Biochemist: The target is bacterial holo-[acyl-carrier-protein] synthase: MILGLGVDIVQISRIEAALKRHGRRFENRLFTAEELAYCRKRPRPALHLAGRFAAKEAASKALGTGMRGVSFREIEIIREPSGRPGLRFHGRAAEVARALGVRTAFVSLSHEQGVAVAVVVLEG

The starting nanobody, numbered sequentially along its chain, is: QLQLVESGGGLVQAGGSMRLSCAASGSISGYLMGWHRQAPGKQRELVAAILMGLTSYDDSVKGRFTISRDNTKNTVYLQMNSLKVEDTAVYYCARIDVGDEVRFYWGQGTQVTVSS

Structural biologist: All structures and binding effects here are model predictions, so experiments might show something different.

Biochemist: What does T55I do in the binder's CDR2?

Structural biologist: It is predicted to be neutral. Binder Thr55 only grazes target Leu5, and isoleucine finds no lasting contact, so the added hydrophobic surface apparently goes unused. The parent sequence stays the same.

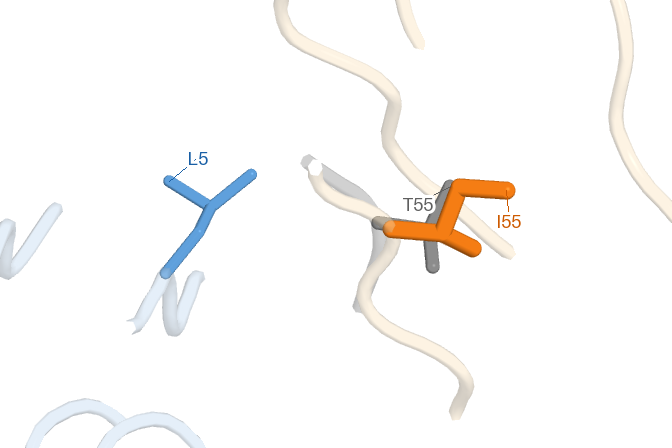
T55I beside target Leu5, with the old side chain in gray, the new one in orange and target residues in blue. Each close-up shows one of several predicted models, with close polar atoms joined by dashes; a bond that most other predictions lack is treated as absent in the text.

Biochemist: And S56F, next door?

Structural biologist: Predicted binding is reduced. Binder Ser56 rests against Leu5 on a target strand, but with phenylalanine the nanobody cannot be placed reliably. A rigid aromatic ring may fit poorly here. Serine stays.

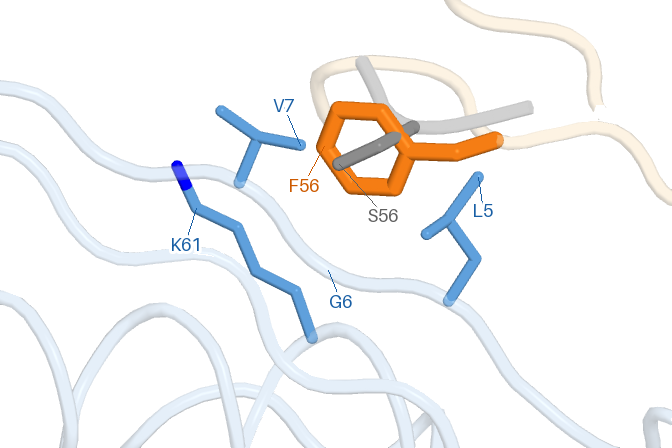
S56F with target Leu5, Gly6, Val7 and Lys61.

Biochemist: What about L32Y in CDR1?

Structural biologist: It is predicted to be deleterious, so it is dropped. Binder Leu32 lies against target Val7 and Val119, while the variant has no dependable bound arrangement. Tyrosine is longer and carries a hydroxyl, and either feature could suit this nonpolar patch badly.

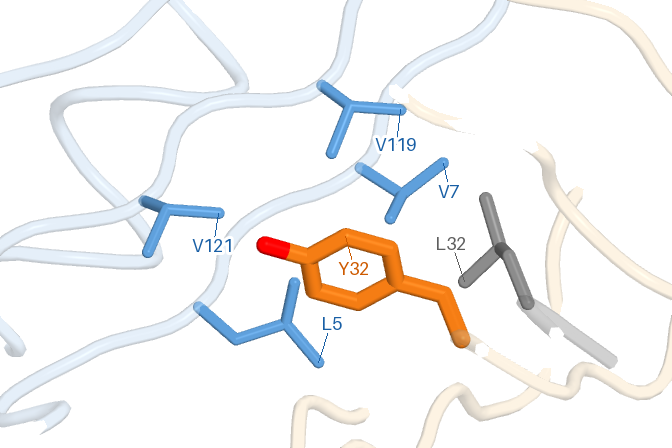
L32Y with target Leu5, Val7, Val119 and Val121.

Biochemist: Back in CDR2, how does S56W fare?

Structural biologist: This variant is a poorer predicted binder than the parent sequence. Serine touches target Leu5, whereas tryptophan leaves the binding geometry uncertain. As with phenylalanine, I suspect the ring is hard to accommodate. Serine is retained.

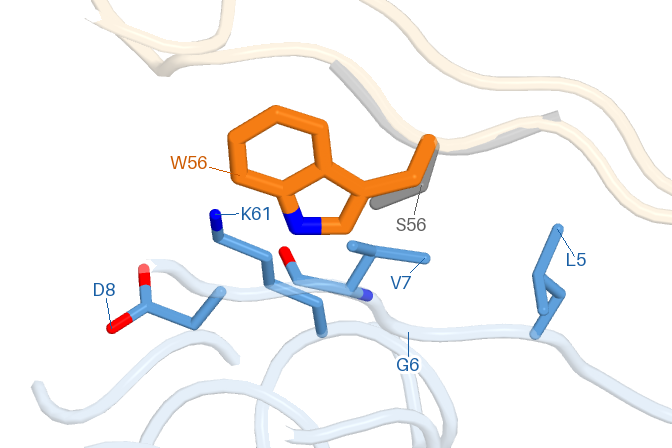
S56W, laid onto the parent sequence's pose, with target Leu5, Gly6, Val7, Asp8 and Lys61.

Biochemist: What happens with V98E in CDR3?

Structural biologist: It is predicted to weaken binding. Binder Val98 makes a hydrophobic contact with target Val119, and no trustworthy complex emerges with glutamate. Moving a carboxylate out of water and against a valine is generally costly, which may be the reason. Valine stays.

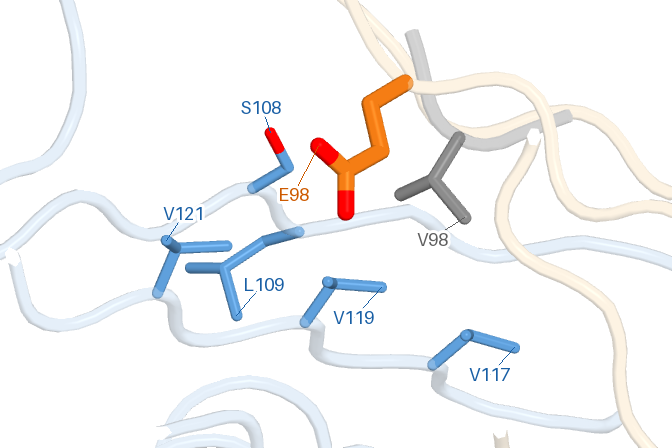
V98E with target Ser108, Leu109, Val117, Val119 and Val121.

Biochemist: And L32V together with F104L?

Structural biologist: Predicted binding is improved. Binder Leu32 touches target Val7 and Val119, while its valine replacement only brushes Val7. In CDR3, Phe104 meets target Ile9 and Val117, and leucine keeps just Val117. Binder Trp106 now takes up the contact with target Ile9, and binder Val102 shifts its packing from target Ser110 to Leu109.

Smaller side chains may let their neighbors settle against the target strands, though neither mutation can be credited alone. Both enter the parent sequence.

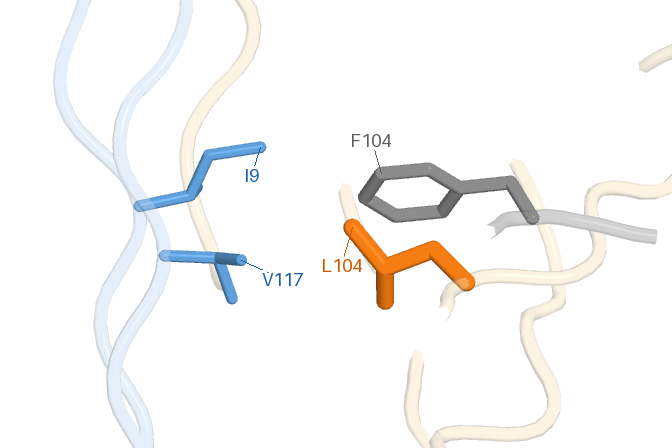
F104L with target Ile9 and Val117.

Biochemist: On that background, what does L51I do?

Structural biologist: It is predicted to be harmful and is not kept. Leu51 in CDR2 sits against target Leu5, and with isoleucine the nanobody's position becomes unclear. The two side chains are the same size, so the likely issue is shape, since isoleucine branches closer to the backbone.

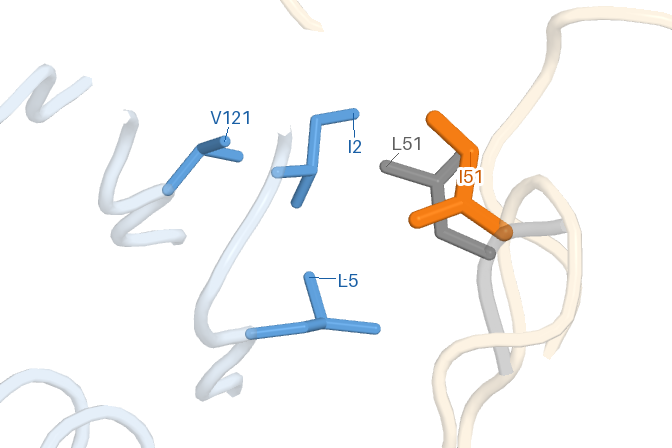
L51I with target Ile2, Leu5 and Val121.

Biochemist: How about V102A in CDR3?

Structural biologist: That is predicted to strengthen binding. Binder Val102 touches target Ser108, Leu109, Val117 and Val119, and its backbone hydrogen-bonds to Ser110. Alanine gives up the target valines, keeps the rest and adds a hydrogen bond from its backbone to Ser108.

Nearby, binder Ile96 gains contact with target Val119, binder Val98 with target Ser108, and binder Asp100 with target Arg84. A small side chain probably lets the loop lie closer to the strand. Alanine joins the parent sequence.

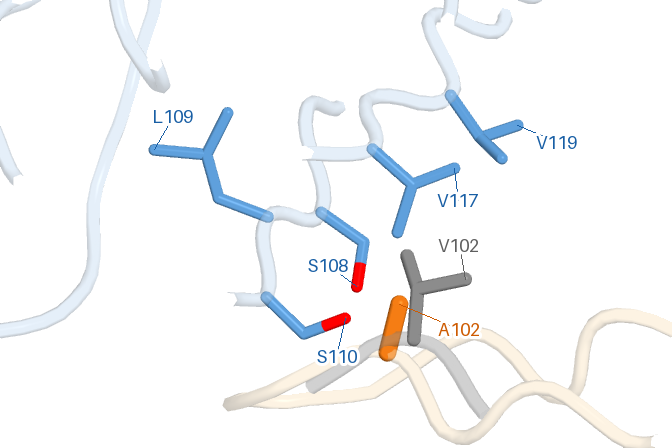
V102A with target Ser108, Leu109, Ser110, Val117 and Val119.

Biochemist: What about G99T in the same loop?

Structural biologist: Predicted binding is essentially unchanged. Binder Gly99 hydrogen-bonds to target Ser108 through its backbone, and threonine does likewise, although binder Val98 loses its contact with that serine. The new side chain seems to add nothing useful, and glycine stays.

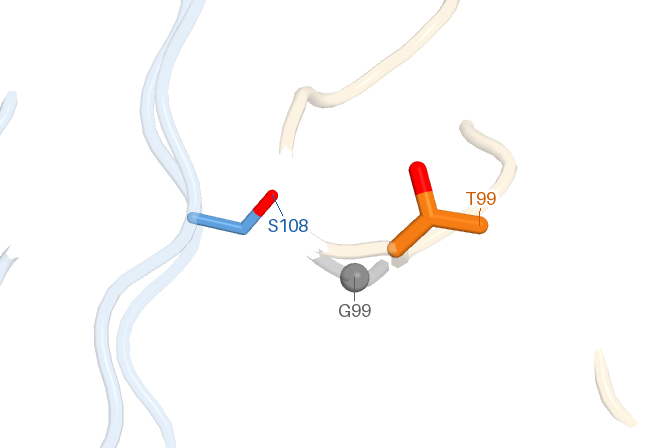
G99T with target Ser108.

Biochemist: And A102H?

Structural biologist: It is predicted to be strongly deleterious. Binder Ala102 has backbone hydrogen bonds to target Ser108 and Ser110. Histidine loses these, instead bonding to the backbone of target Leu109 and leaning on Ser110. Binder Asp100 also loses its packing against target Arg84.

Binder Val32 and Ile96 gain contacts with target Val119 and Val117, respectively, but these apparently cannot make up for a bulky ring displacing the loop. Alanine is retained.

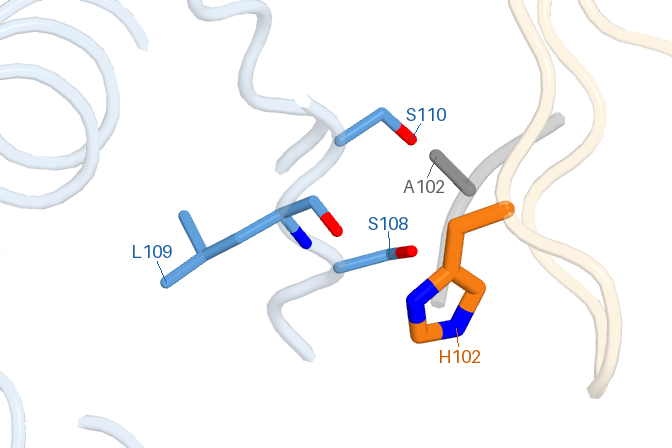
A102H with target Ser108, Leu109 and Ser110.

Biochemist: How does G99L compare with the parent sequence?

Structural biologist: It is predicted to be harmless, with no clear gain, so glycine remains. The hydrogen bond from binder Gly99 to target Ser108 disappears, and leucine makes no persistent contact. That suggests this particular bond is dispensable.

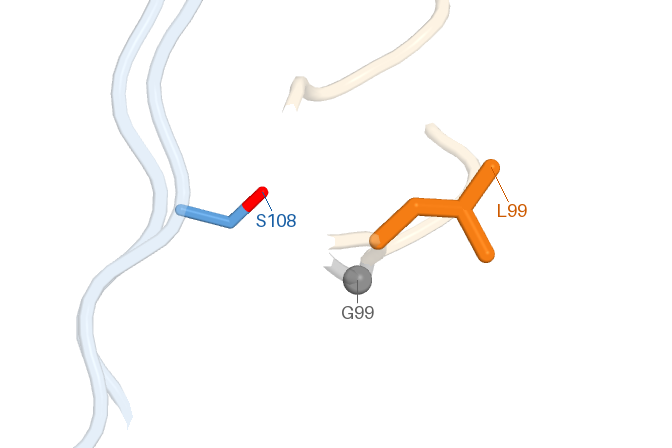
G99L with target Ser108.

Biochemist: What does L104H do?

Structural biologist: Predicted binding is greatly reduced. Binder Leu104 covers target Val117, while the histidine variant has no well-defined placement. Both phenylalanine and leucine offer that valine a nonpolar surface, so histidine's polarity is a plausible cause. Leucine stays.

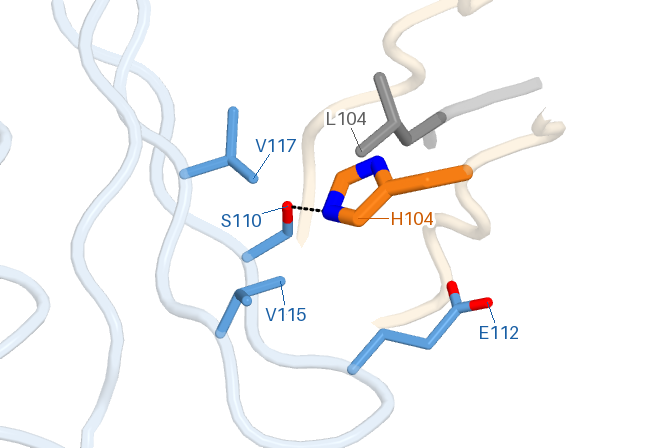
L104H with target Ser110, Glu112, Val115 and Val117.

Biochemist: And A49V combined with G99P?

Structural biologist: The pair is predicted to be very harmful, and neither is kept. In the parent sequence, Ala49 of CDR2 touches target Val7 and binder Gly99 bonds to target Ser108. The variant's complex is too uncertain to read contacts from. Valine might crowd the interface, or proline might distort CDR3 by restricting its backbone, but the effects cannot be separated.

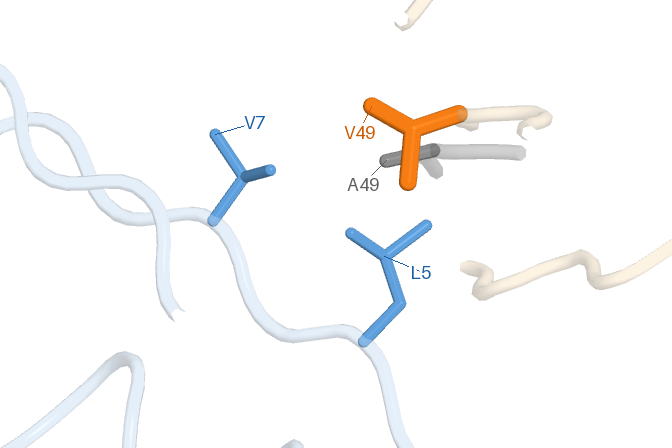
A49V with target Leu5 and Val7.

Biochemist: What about S56G?

Structural biologist: It is a much poorer predicted binder. In the current parent sequence, Ser56 both touches target Leu5 and hydrogen-bonds to its backbone. Glycine holds no stable contact. Removing the side chain probably costs an anchor on this strand and may also loosen CDR2, so serine remains.

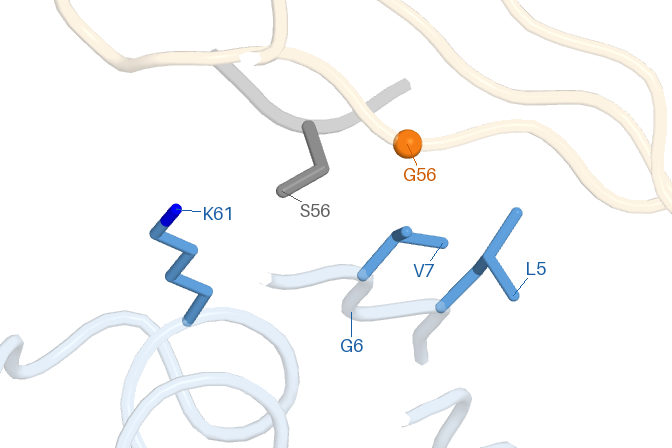
S56G with target Leu5, Gly6, Val7 and Lys61.

Biochemist: And L54V, also in CDR2?

Structural biologist: It is predicted to be beneficial. Binder Leu54 spans target Ile2, Leu3 and Gly4. Valine lets go of Leu3, but binder Leu51 and Met52 both gain contact with target Ile2. The shorter side chain may let CDR2 gather around that isoleucine. This variant becomes the parent sequence.

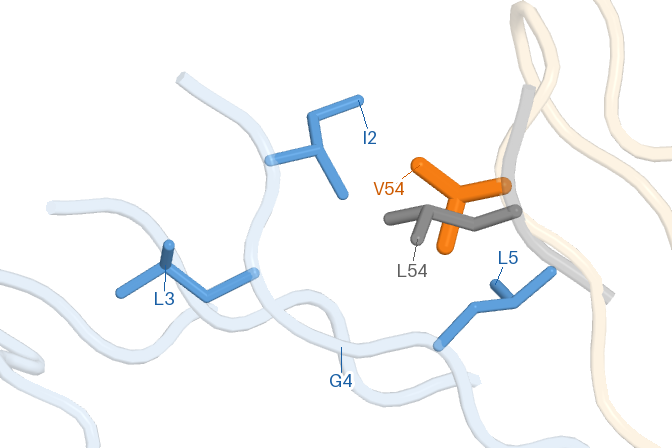
L54V with target Ile2, Leu3, Gly4 and Leu5.

Biochemist: What happens with M52R plus S56L?

Structural biologist: This variant is a better predicted binder, and both mutations carry forward. Binder Met52 rests on target Ile2, which arginine hardly reaches. At binder position 56, leucine gives up serine's hydrogen bond but extends the contact from target Leu5 to Gly6, Val7 and the helix residue Lys61. The binder's framework residues His36 and Arg44 also gain contact with target Ile9.

Leucine may fill a largely nonpolar site that rigid rings cannot fit. Still, the predicted gain belongs to the pair.

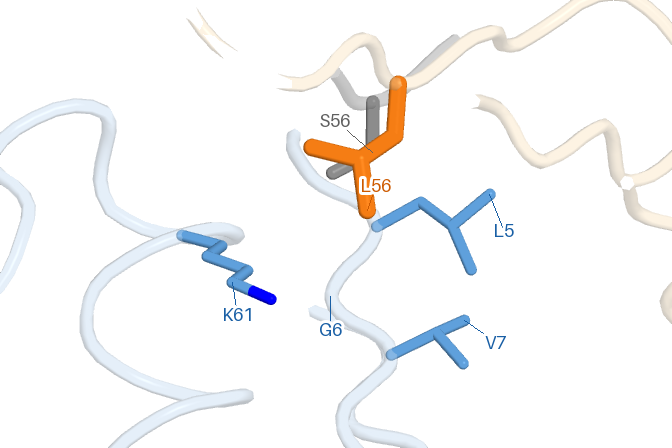
S56L with target Leu5, Gly6, Val7 and Lys61.

Biochemist: And L56I with A102V?

Structural biologist: Together they are predicted to weaken binding greatly, so both are dropped. Binder Ile56 keeps target Leu5, Gly6 and Val7 but misses Lys61. Binder Val102 keeps the bonds to target Ser108 and Ser110 and reaches Val117 and Val119, yet loses the backbone-to-backbone hydrogen bond that alanine now makes with Leu109.

Binder Arg44, Ile96 and Val98 also lose their respective contacts with target Ile9, Val119 and Ser108. Both new side chains branch near the backbone and may hinder a close fit, though their shares of the loss are unknown.

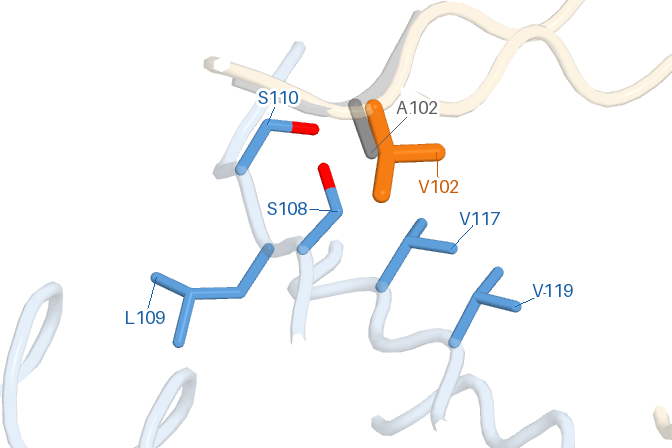
A102V with target Ser108, Leu109, Ser110, Val117 and Val119.

Biochemist: Which sequence comes out best overall?

Structural biologist: The one carrying L32V, M52R, L54V, S56L, V102A and F104L. It is a far better predicted binder than the starting nanobody, and its interface is modelled with confidence: QLQLVESGGGLVQAGGSMRLSCAASGSISGYVMGWHRQAPGKQRELVAAILRGVTLYDDSVKGRFTISRDNTKNTVYLQMNSLKVEDTAVYYCARIDVGDEARLYWGQGTQVTVSS

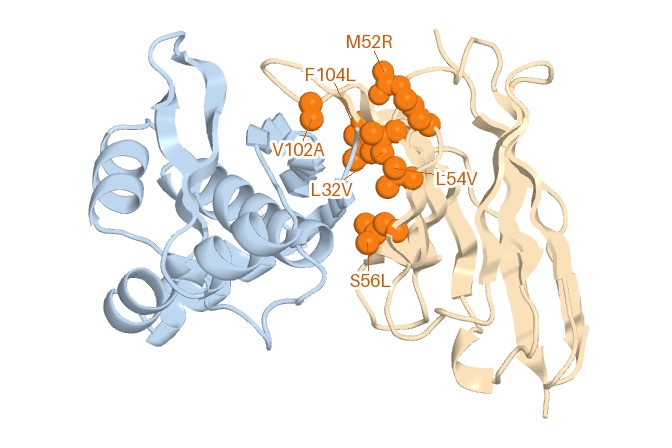
The final complex, with the target in pale blue, the binder in pale orange and side chains that differ from the start as orange spheres.

Biochemist: So what does this target want from a binder?

Structural biologist: The predictions favor modest nonpolar side chains laid closely over its strands. In CDR2, Ala49, Leu51, Val54 and Leu56 cover target Ile2, Leu5 and Val7, with binder Leu56 also reaching target Lys61. From the framework, Leu46 meets target Val7, Gln43 meets target Gln11, and His36, Arg44 and Trp106 surround target Ile9.

In CDR3, they favor a small residue at 102, where alanine's backbone bonds to target Ser108, Leu109 and Ser110. Nonpolar binder residues Ile96 and Val98 cover target Val119. Binder Leu104 covers target Val117 and bonds through its backbone to Glu112, while binder Asp100 forms a salt bridge with target Arg84.

On the binder, position 55 tolerates isoleucine and position 99 tolerates threonine or leucine, without predicted gain. The predictions disfavor aromatics or glycine at 56, tyrosine at 32, isoleucine at 51, glutamate at 98 and histidine at 102 or 104, as well as A49V with G99P and L56I with A102V. Often they favor a smaller side chain that gives up some contacts of its own while its neighbors gain new ones.